# Fitting a nanobody to a sugar transporter subunit

The starting design is a nanobody that sits against PTS sugar transporter subunit IIA from Allobaculum, using all three CDR loops and part of its framework.

Target sequence: MKPNFKRKERRTPDRRLYAPVSGRTIPLNLVSDPVYAARMYGEGIALEPAEDLICAPSAGTLCLISSSCHAFGLETEAGEKVYVHVGFGTSELRGKGFEVLASEGSKVKCGQPILRLDRKFFEMRGTDLTTLMVIPASRIGDYKIMESDSAQAGKTPLMERKA

Starting nanobody: QVQLQESGGGVVGPGGSLRLACAFSGRSISGFLIAWFRQTPGEERDFVAAINGDGSRISYGDFVEGRFTITRDNAKNTVNLQMNFLKPEDTADYYCAAGPEEEIISDLYYWGQGTQVTVSS

Predicted starting complex, target first:
Amino acid sequence: MKPNFKRKERRTPDRRLYAPVSGRTIPLNLVSDPVYAARMYGEGIALEPAEDLICAPSAGTLCLISSSCHAFGLETEAGEKVYVHVGFGTSELRGKGFEVLASEGSKVKCGQPILRLDRKFFEMRGTDLTTLMVIPASRIGDYKIMESDSAQAGKTPLMERKA
Amino acid sequence: QVQLQESGGGVVGPGGSLRLACAFSGRSISGFLIAWFRQTPGEERDFVAAINGDGSRISYGDFVEGRFTITRDNAKNTVNLQMNFLKPEDTADYYCAAGPEEEIISDLYYWGQGTQVTVSS
């Protein structure tokens, strides 16, 4: 007989991180920014967005929305801080082209929309919208990376912390 | 508010050494990722080296091949690039750049004006 009275009714927190945007994944070492590619901001993965919504990669608390609306930070239920950064050079746009759909400090569900992109605005400017998901506290090898040619926001797992 | 000032560039013969410094003013260097880049006329910037806020992560461009060493000194508010065994192809303008590590949601915001390194026989 195995004692099981210590099992909690709530599920163990999902340790997977899901695509923040629908699109094709790009290995982090192949992004054009050499600081991200060198893992100076930790392990991660990138995507070419195919859709307008940037979503929470996990359930958790939205601990930061950048003042330029181009990035957000999320503390997952497992306690990891995950950052999603949309595009290169987008911090300089001071929020233009972005719509914030969630409040800093709020609890969010996996796949919940956080930012909306005005893709016409970015296309007219030639902006690189490559979207990064990184975990700054991580080291190389802490996460299993699961690439996909057609990831779906909030549904396709891209990263899972190794035990 | 953050200002970066490179120094230590100059002319040196092949096989020589130079030590570049990136001095911070306006704020403590604590919590900033610092990177060095180089650029020759008509070319894109090359990544040379980077060091994160607490010094636990260091990375170098492939062409460095163990010849350069990046270090940070938070007490002196500087980051240094020791360049040894210099080759003519290391001739370039060298720039330091910085961004807040804890707020990785931003591109590198702060750039220095550059310091010229010339390696000639």
């Amino acid at each position: 007989m195995k004692p099981n009275f210590k099992r909690k009714e709530r599920r163990t927190p999902d340790r997977r991180l899901y695509a923040p945007v629908s699109g094709r994944t790009i290995p982090l070492n192949l992004v054009s920014d050499p600081v991200y590619a060198a893992r100076m901001y930790g392990e991660g993965i990138a995507l070419e967005p195919a859709e307008d919504l940037i979503c929470a990669p996990s359930a958790g608390t939205l601990c930061l929305i950048s003042s330029s609306c181009h990035a957000f930070g999320l503390e997952t239920e497992a306690g990891e801080k995950v950052y999603v950064h949309v595009g290169f050079g987008t911090s300089e746009l001071r929020g233009k082209g972005f719509e914030v759909l969630a409040s800093e400090g709020s609890k969010v569900k996996c796949g919940q929309p956080i930012l909306r992109l005005d893709r016409k605005f970015f296309e007219m400017r030639g902006t690189d919208l490559t979207t990064l998901m990184v975990i700054p506290a991580s080291r190389i090898g802490d996460y299993k990376i699961m690439e996909s040619d057609s990831a779906q926001a909030g549904k396709t797992p891209l990263m899972e912390r190794k035990a | 508010q953050v200002q970066l000032q490179e120094s230590g560039g100059g002319v040196v013969g092949p096989g020589g050494s130079l030590r570049l410094a990136c001095a911070f003013s306006g704020r403590s260097i604590s919590g900033f990722l610092i990177a060095w880049f180089r650029q020759t006329p008509g070319e894109e910037r090359d990544f040379v080296a980077a060091i994160n806020g607490d010094g636990s992560r260091i990375s170098y461009g492939d062409f460095v091949e163990g010849r350069f060493t990046i270090t940070r000194d938070n007490a002196k508010n500087t980051v240094n690039l020791q360049m040894n065994f210099l080759k003519p192809e290391d001739t370039a303008d060298y720039y330091c750049a910085a961004g807040p590590e804890e707020e990785i949601i931003s591109d590198l915001y702060y750039w220095g004006q550059g310091t010229q390194v010339t390696v000639s026989s």

Numbering runs sequentially along each chain, without an antibody scheme. The binder's framework residues F37 and F47 rest on target P34, while its L33, A50 and R57 gather around target M40. In CDR3, I104 and I105 cover a largely nonpolar surface around target Y83.

Every structure here is a model, and each mutation's effect on binding is computed rather than measured.

## The rim and the patch around target M40

Trial 1 changes S to T at position 59 and Y to H at position 109. The serine grazes target A38 and M40, and the tyrosine grazes target S91. The pair is computed to be neutral, so the starting design remains the current lead. T59 settles against target A38 and M40, while H109 has no lasting contact, suggesting that little depends on these small shifts.

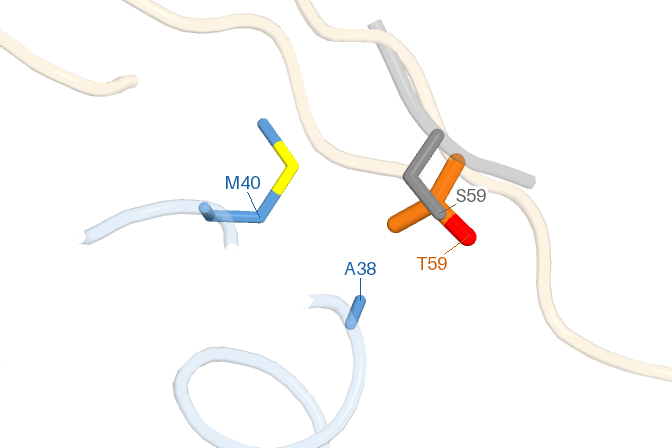
S to T at position 59, with the old side chain gray, the new one orange, and target A38 and M40 blue. In every panel, a dashed line is a polar contact in that particular model; the discussion ignores those that don't recur across predictions.

Trial 2 combines L to K at position 33, E to A at position 101 and Y to R at position 109. The leucine lies against target V35, M40 and Y41, the glutamate has no steady partner, and the tyrosine skims target S91. The result is a far poorer predicted binder, with no reliable placement. A charge in the leucine's nonpolar site is a plausible cause, though the mutations cannot be separated.

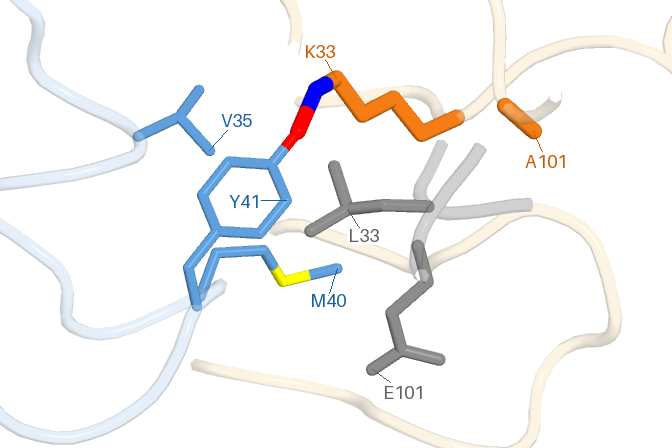
L to K at position 33 and E to A at position 101, with target V35, M40 and Y41.

## CDR3 against the target's strands

Trial 3 makes S to M at position 59, beside target A38 and M40, and I to L at position 105. The isoleucine contacts target L64, S66, A71 and Y83, and its backbone hydrogen bonds to target H70 and H85. This is computed to be unfavorable. The pose is too uncertain for contacts to explain why.

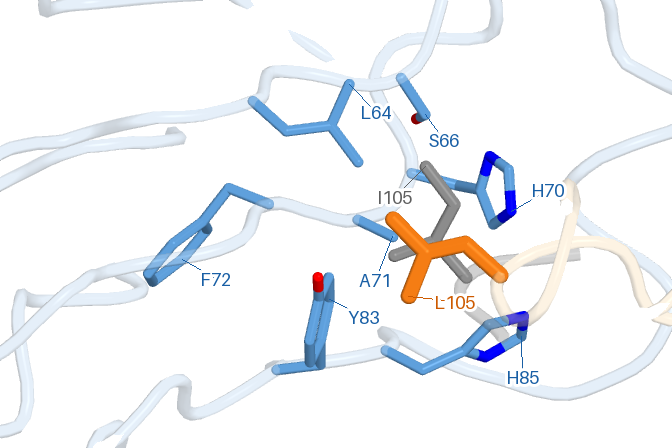
I to L at position 105, with target L64, S66, A71 and Y83.

Trial 4 replaces the same well-surrounded isoleucine, pairing I to L at position 105 with Y to F at position 109, near target S91. Predicted binding is about unchanged. L105 only brushes target Y83 and H85, and F109 makes no steady contact. Leucine seems tolerable here, which casts suspicion on M59 in the previous trial.

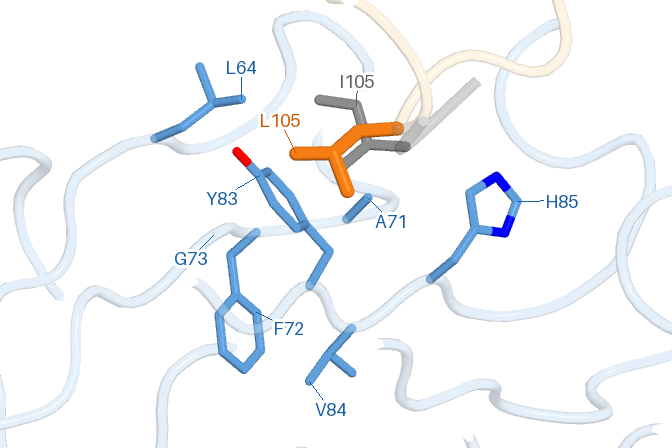
I to L at position 105, with target L64, A71, Y83 and H85.

Trial 5 brings A to I at position 35, I to V at position 104 and I to Y at position 105. Binder A35 has no steady contact, and I105 sits as described above. I104 touches target Y41, Y83, V134 and P136, with a backbone hydrogen bond to target Y36. The set is computed to be neutral and is not kept. Binder I35 reaches target V35 as binder L33 loses it, V104 gives up target V134, and Y105 leans on target L64 and S66. The backbone hydrogen bonds at both CDR3 positions survive, which may help the loop accept different side chains.

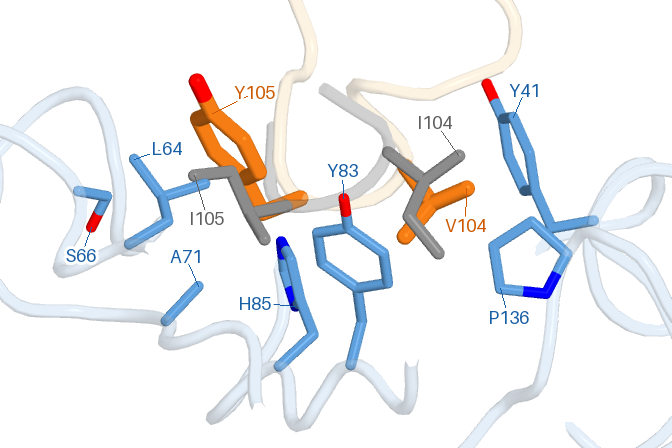
I to V at position 104 and I to Y at position 105, with target Y41, L64, Y83 and P136.

## CDR2 and the flank of CDR3

Trial 6 is a single mutation, R to Y at position 57. The arginine lies along target M40 and hydrogen bonds to the backbone of target M40, P136 and S138. The variant is a poorer predicted binder and cannot be placed with confidence. Arginine can donate hydrogen bonds to several carbonyls at once, which a tyrosine hydroxyl probably cannot match.

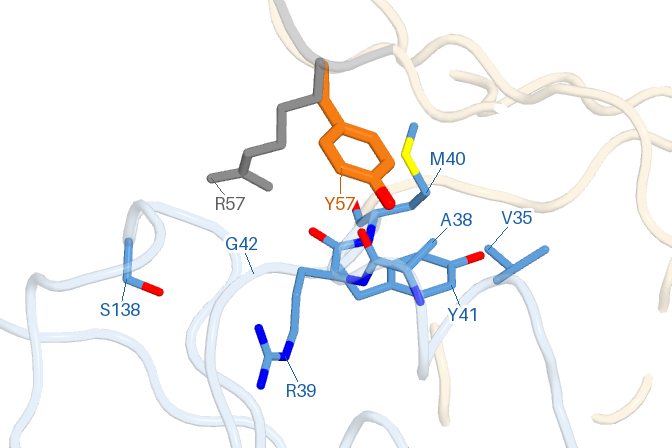
R to Y at position 57, overlaid on the current lead's pose, with target M40 and S138.

Trial 7 tries R to Q at position 57, at the same backbone contacts, with Y to I at position 109, beside target S91. The combination is computed to be unfavorable, and its pose is uncertain. Glutamine donates hydrogen bonds but may be too short, although I109 could share the blame.

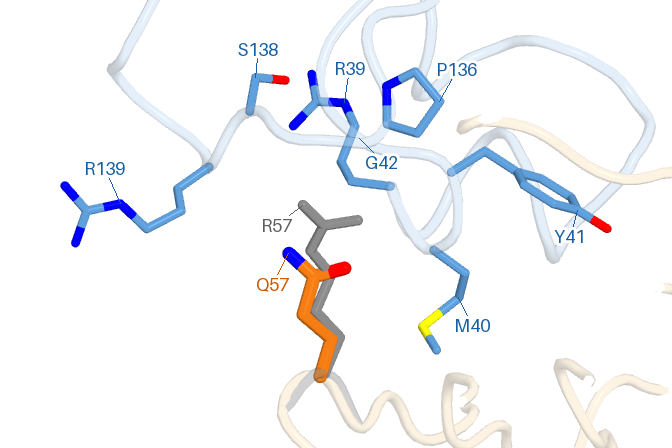
R to Q at position 57, overlaid on the current lead's pose, with target M40, P136 and S138.

Trial 8 changes I to F at position 58 and D to N at position 107. The isoleucine skims target M40, while the aspartate hydrogen bonds to the backbone of target G89 and sits near the similarly charged target D33. Predicted binding holds level, and the current lead stays. F58 remains peripheral, and N107 only grazes target G89 and S91. Relief from repulsion may offset the lost hydrogen bond.

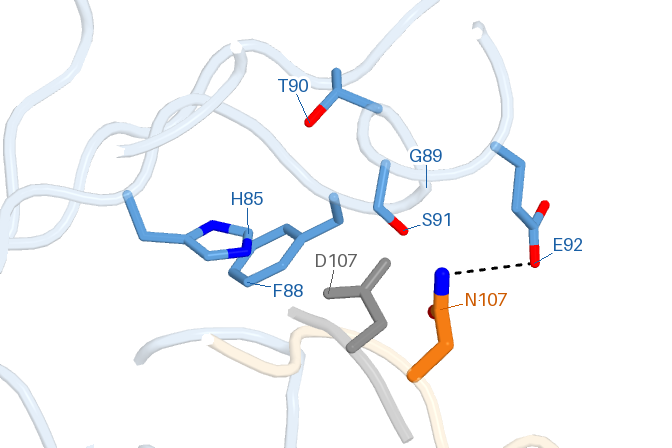
D to N at position 107, with target G89 and S91.

Trial 9 makes A to Y at position 50 and I to F at position 51. The alanine presses against target M40, which the isoleucine only just reaches. A poorer predicted binder results, with no dependable pose. A ring may not fit in the alanine's space, or F51 may disturb the nanobody itself.

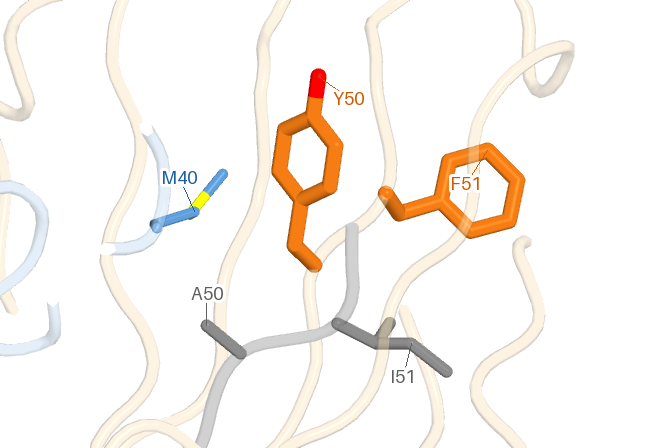
A to Y at position 50 and I to F at position 51, with target M40.

Trial 10, R to G at position 57, removes the side chain that bridges target M40, P136 and S138. It is computed to be unfavorable, again without a trustworthy pose. Aromatic, polar and minimal replacements have all fallen short, consistent with a need for arginine's reach and hydrogen bonds.

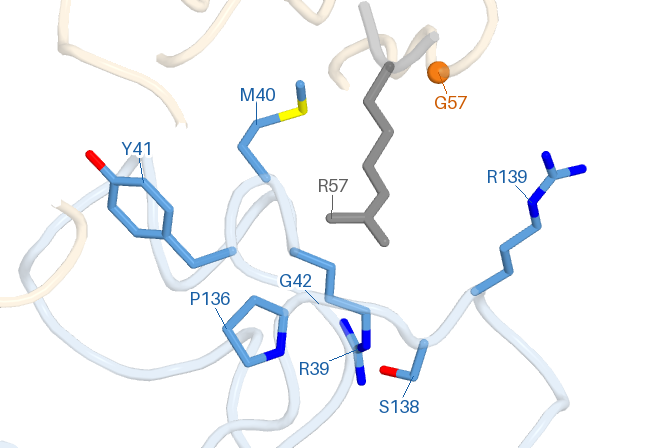
R to G at position 57, with target M40, P136 and S138.

## CDR1 and CDR3 around target Y41 and Y83

Trial 11 pairs L to I at position 33 with I to P at position 104. The leucine touches target V35, M40 and Y41, and the isoleucine touches target Y41, Y83, V134 and P136. This is a better predicted binder and becomes the current lead. I33 keeps target M40 and Y41, P104 retains its predecessor's contacts, including the backbone bond to target Y36, and binder E103 now meets target L64. Proline may stiffen the loop in its bound shape, but neither mutation is tested alone.

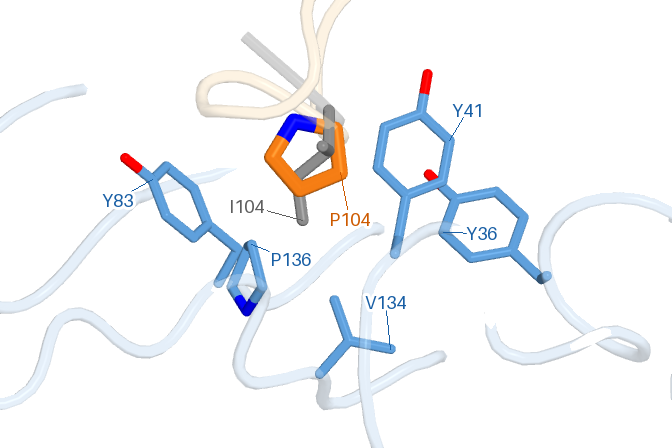
I to P at position 104, with target Y36, Y41, Y83, V134 and P136.

Trial 12 changes E to I at position 103, where the glutamate rests on target L64. The mutation is computed to be unfavorable. I103 touches the same leucine, so the contacts do not explain the loss.

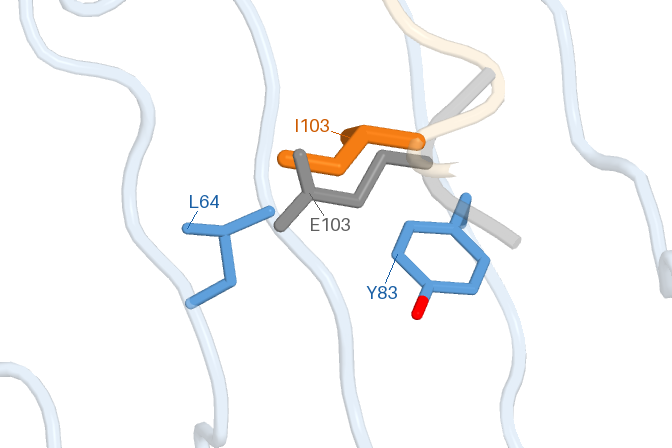
E to I at position 103, with target L64 and Y83.

Trial 13 makes I to D at position 33, replacing a side chain that lies against target M40 and Y41. It yields a far poorer predicted binder with no reliable pose. Burying a carboxylate is probably costly, and together with the earlier lysine variant, this suggests the patch rejects either charge.

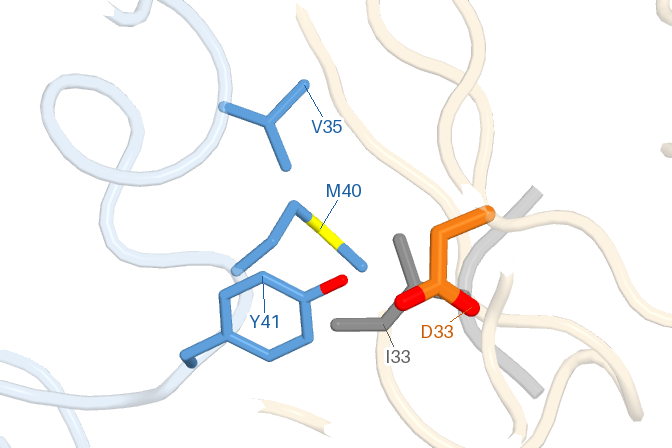
I to D at position 33, with target V35, M40 and Y41.

## CDR3 near target D33 and Y36

Trial 14 changes G to R at position 99, where the glycine makes only glancing contact with target Y41. The mutation is computed to be strongly favorable and joins the current lead. R99 forms a salt bridge with target D33, binder I33 picks up target V35, and binder D107 settles against target H85 and G89. Giving the target's aspartate a positive partner likely drives the gain.

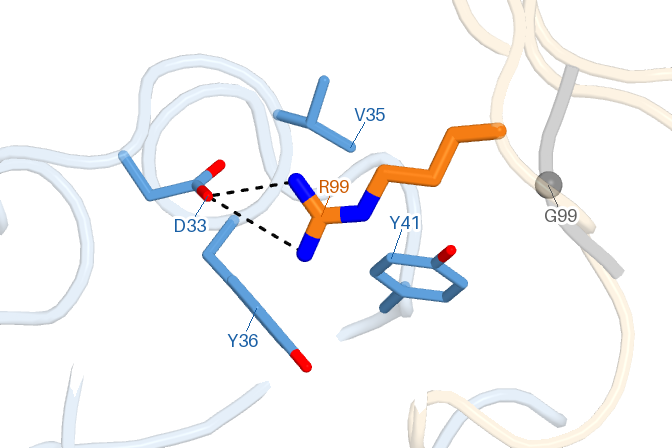
G to R at position 99, with target D33, V35, Y36 and Y41.

Trial 15 combines R to N at position 99 with I to S at position 105. The arginine pairs with target D33, and the isoleucine covers target L64, S66, A71 and Y83. The variant is a far poorer predicted binder. N99 hydrogen bonds to target Y41 and the S105 backbone to target Y36, while binder D107 loses its hold on target H85, G89 and T90. The missing salt bridge and nonpolar packing could both contribute.

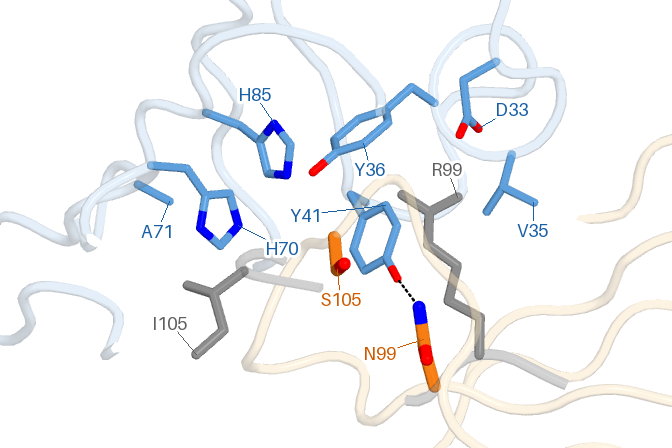
R to N at position 99 and I to S at position 105, with target D33, Y36, Y41 and A71.

Trial 16 makes N to S at position 52, which skims target M40, and R to N at position 99, the partner of target D33. This is computed to be strongly unfavorable. S52 stays marginal, N99 again bonds to target Y41, and binder P104 loses target V134. With I105 intact this time, the lost salt bridge is the likeliest explanation.

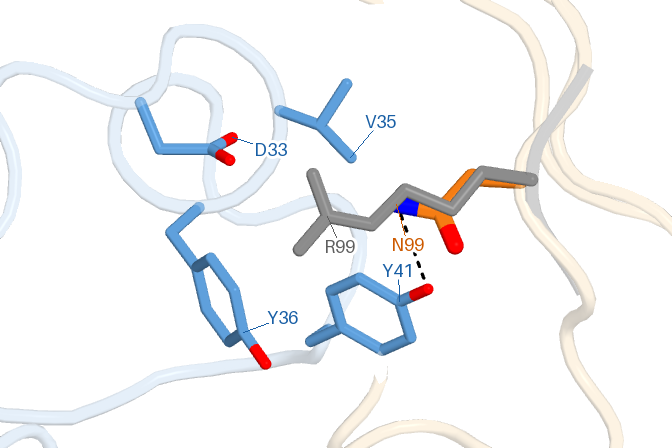
R to N at position 99, with target D33 and Y41.

Trial 17 changes P to L at position 100, E to T at position 101 and S to T at position 106. The proline's backbone hydrogen bonds to target Y41, which the glutamate grazes, and the serine brushes target Y36 and H85. The result is a better predicted binder and takes over as the current lead. L100 has no steady contact, but the T101 backbone now bonds to target Y41 and the T106 backbone to target Y36. Binder E103 gains a hydrogen bond to target Y83, while I105 loses target L64. The loop may be settling into a better hydrogen-bonding arrangement, though no single mutation can be credited.

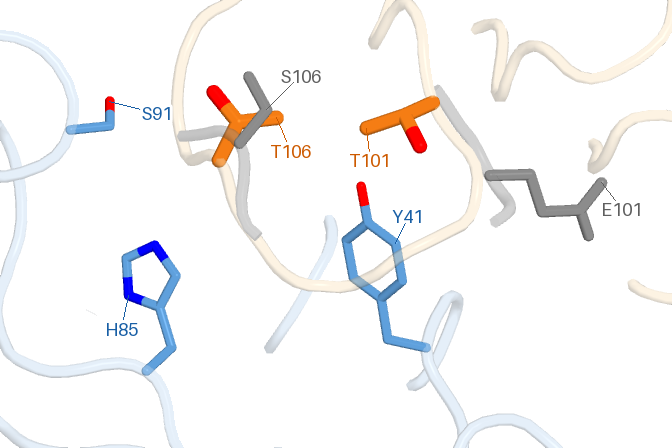
E to T at position 101 and S to T at position 106, with target Y41, H85 and S91.

## The whole interface

The best design overall comes from trial 17 and is a far better predicted binder than the start, with a confidently modelled interface. It carries I33, R99, L100, T101, P104 and T106.

Final nanobody: QVQLQESGGGVVGPGGSLRLACAFSGRSISGFIIAWFRQTPGEERDFVAAINGDGSRISYGDFVEGRFTITRDNAKNTVNLQMNFLKPEDTADYYCAARLTEEPITDLYYWGQGTQVTVSS

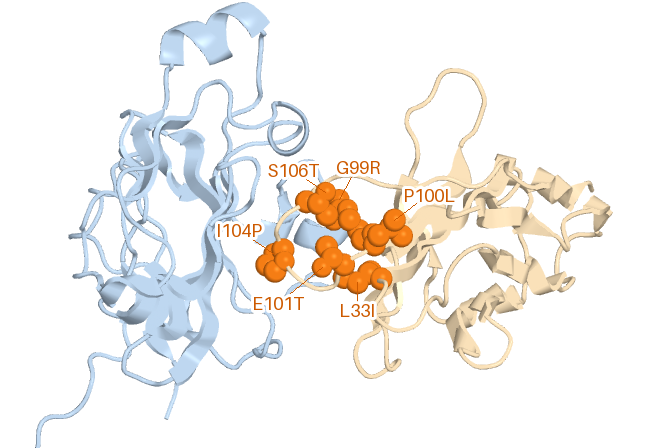
The final complex, with the target pale blue, the binder pale orange and the mutated side chains as orange spheres.

The predictions favor two arginines on the binder: R99 to pair with target D33, and R57 to hydrogen bond to the backbone of target M40, P136 and S138. They also favor an aliphatic residue at binder position 33, against target V35, M40 and Y41. Binder F37 and F47 cover target P34, though neither is varied.

In CDR3, the models favor nonpolar side chains at positions 104 and 105, with some latitude in shape, on a loop whose backbone bonds to target Y36, Y41 and H70. They argue against a charge at binder position 33, replacing either arginine, or isoleucine in place of E103. Less certainly, because they appear only alongside other mutations, aromatic rings at positions 50 and 51 and serine at position 105 are also best avoided.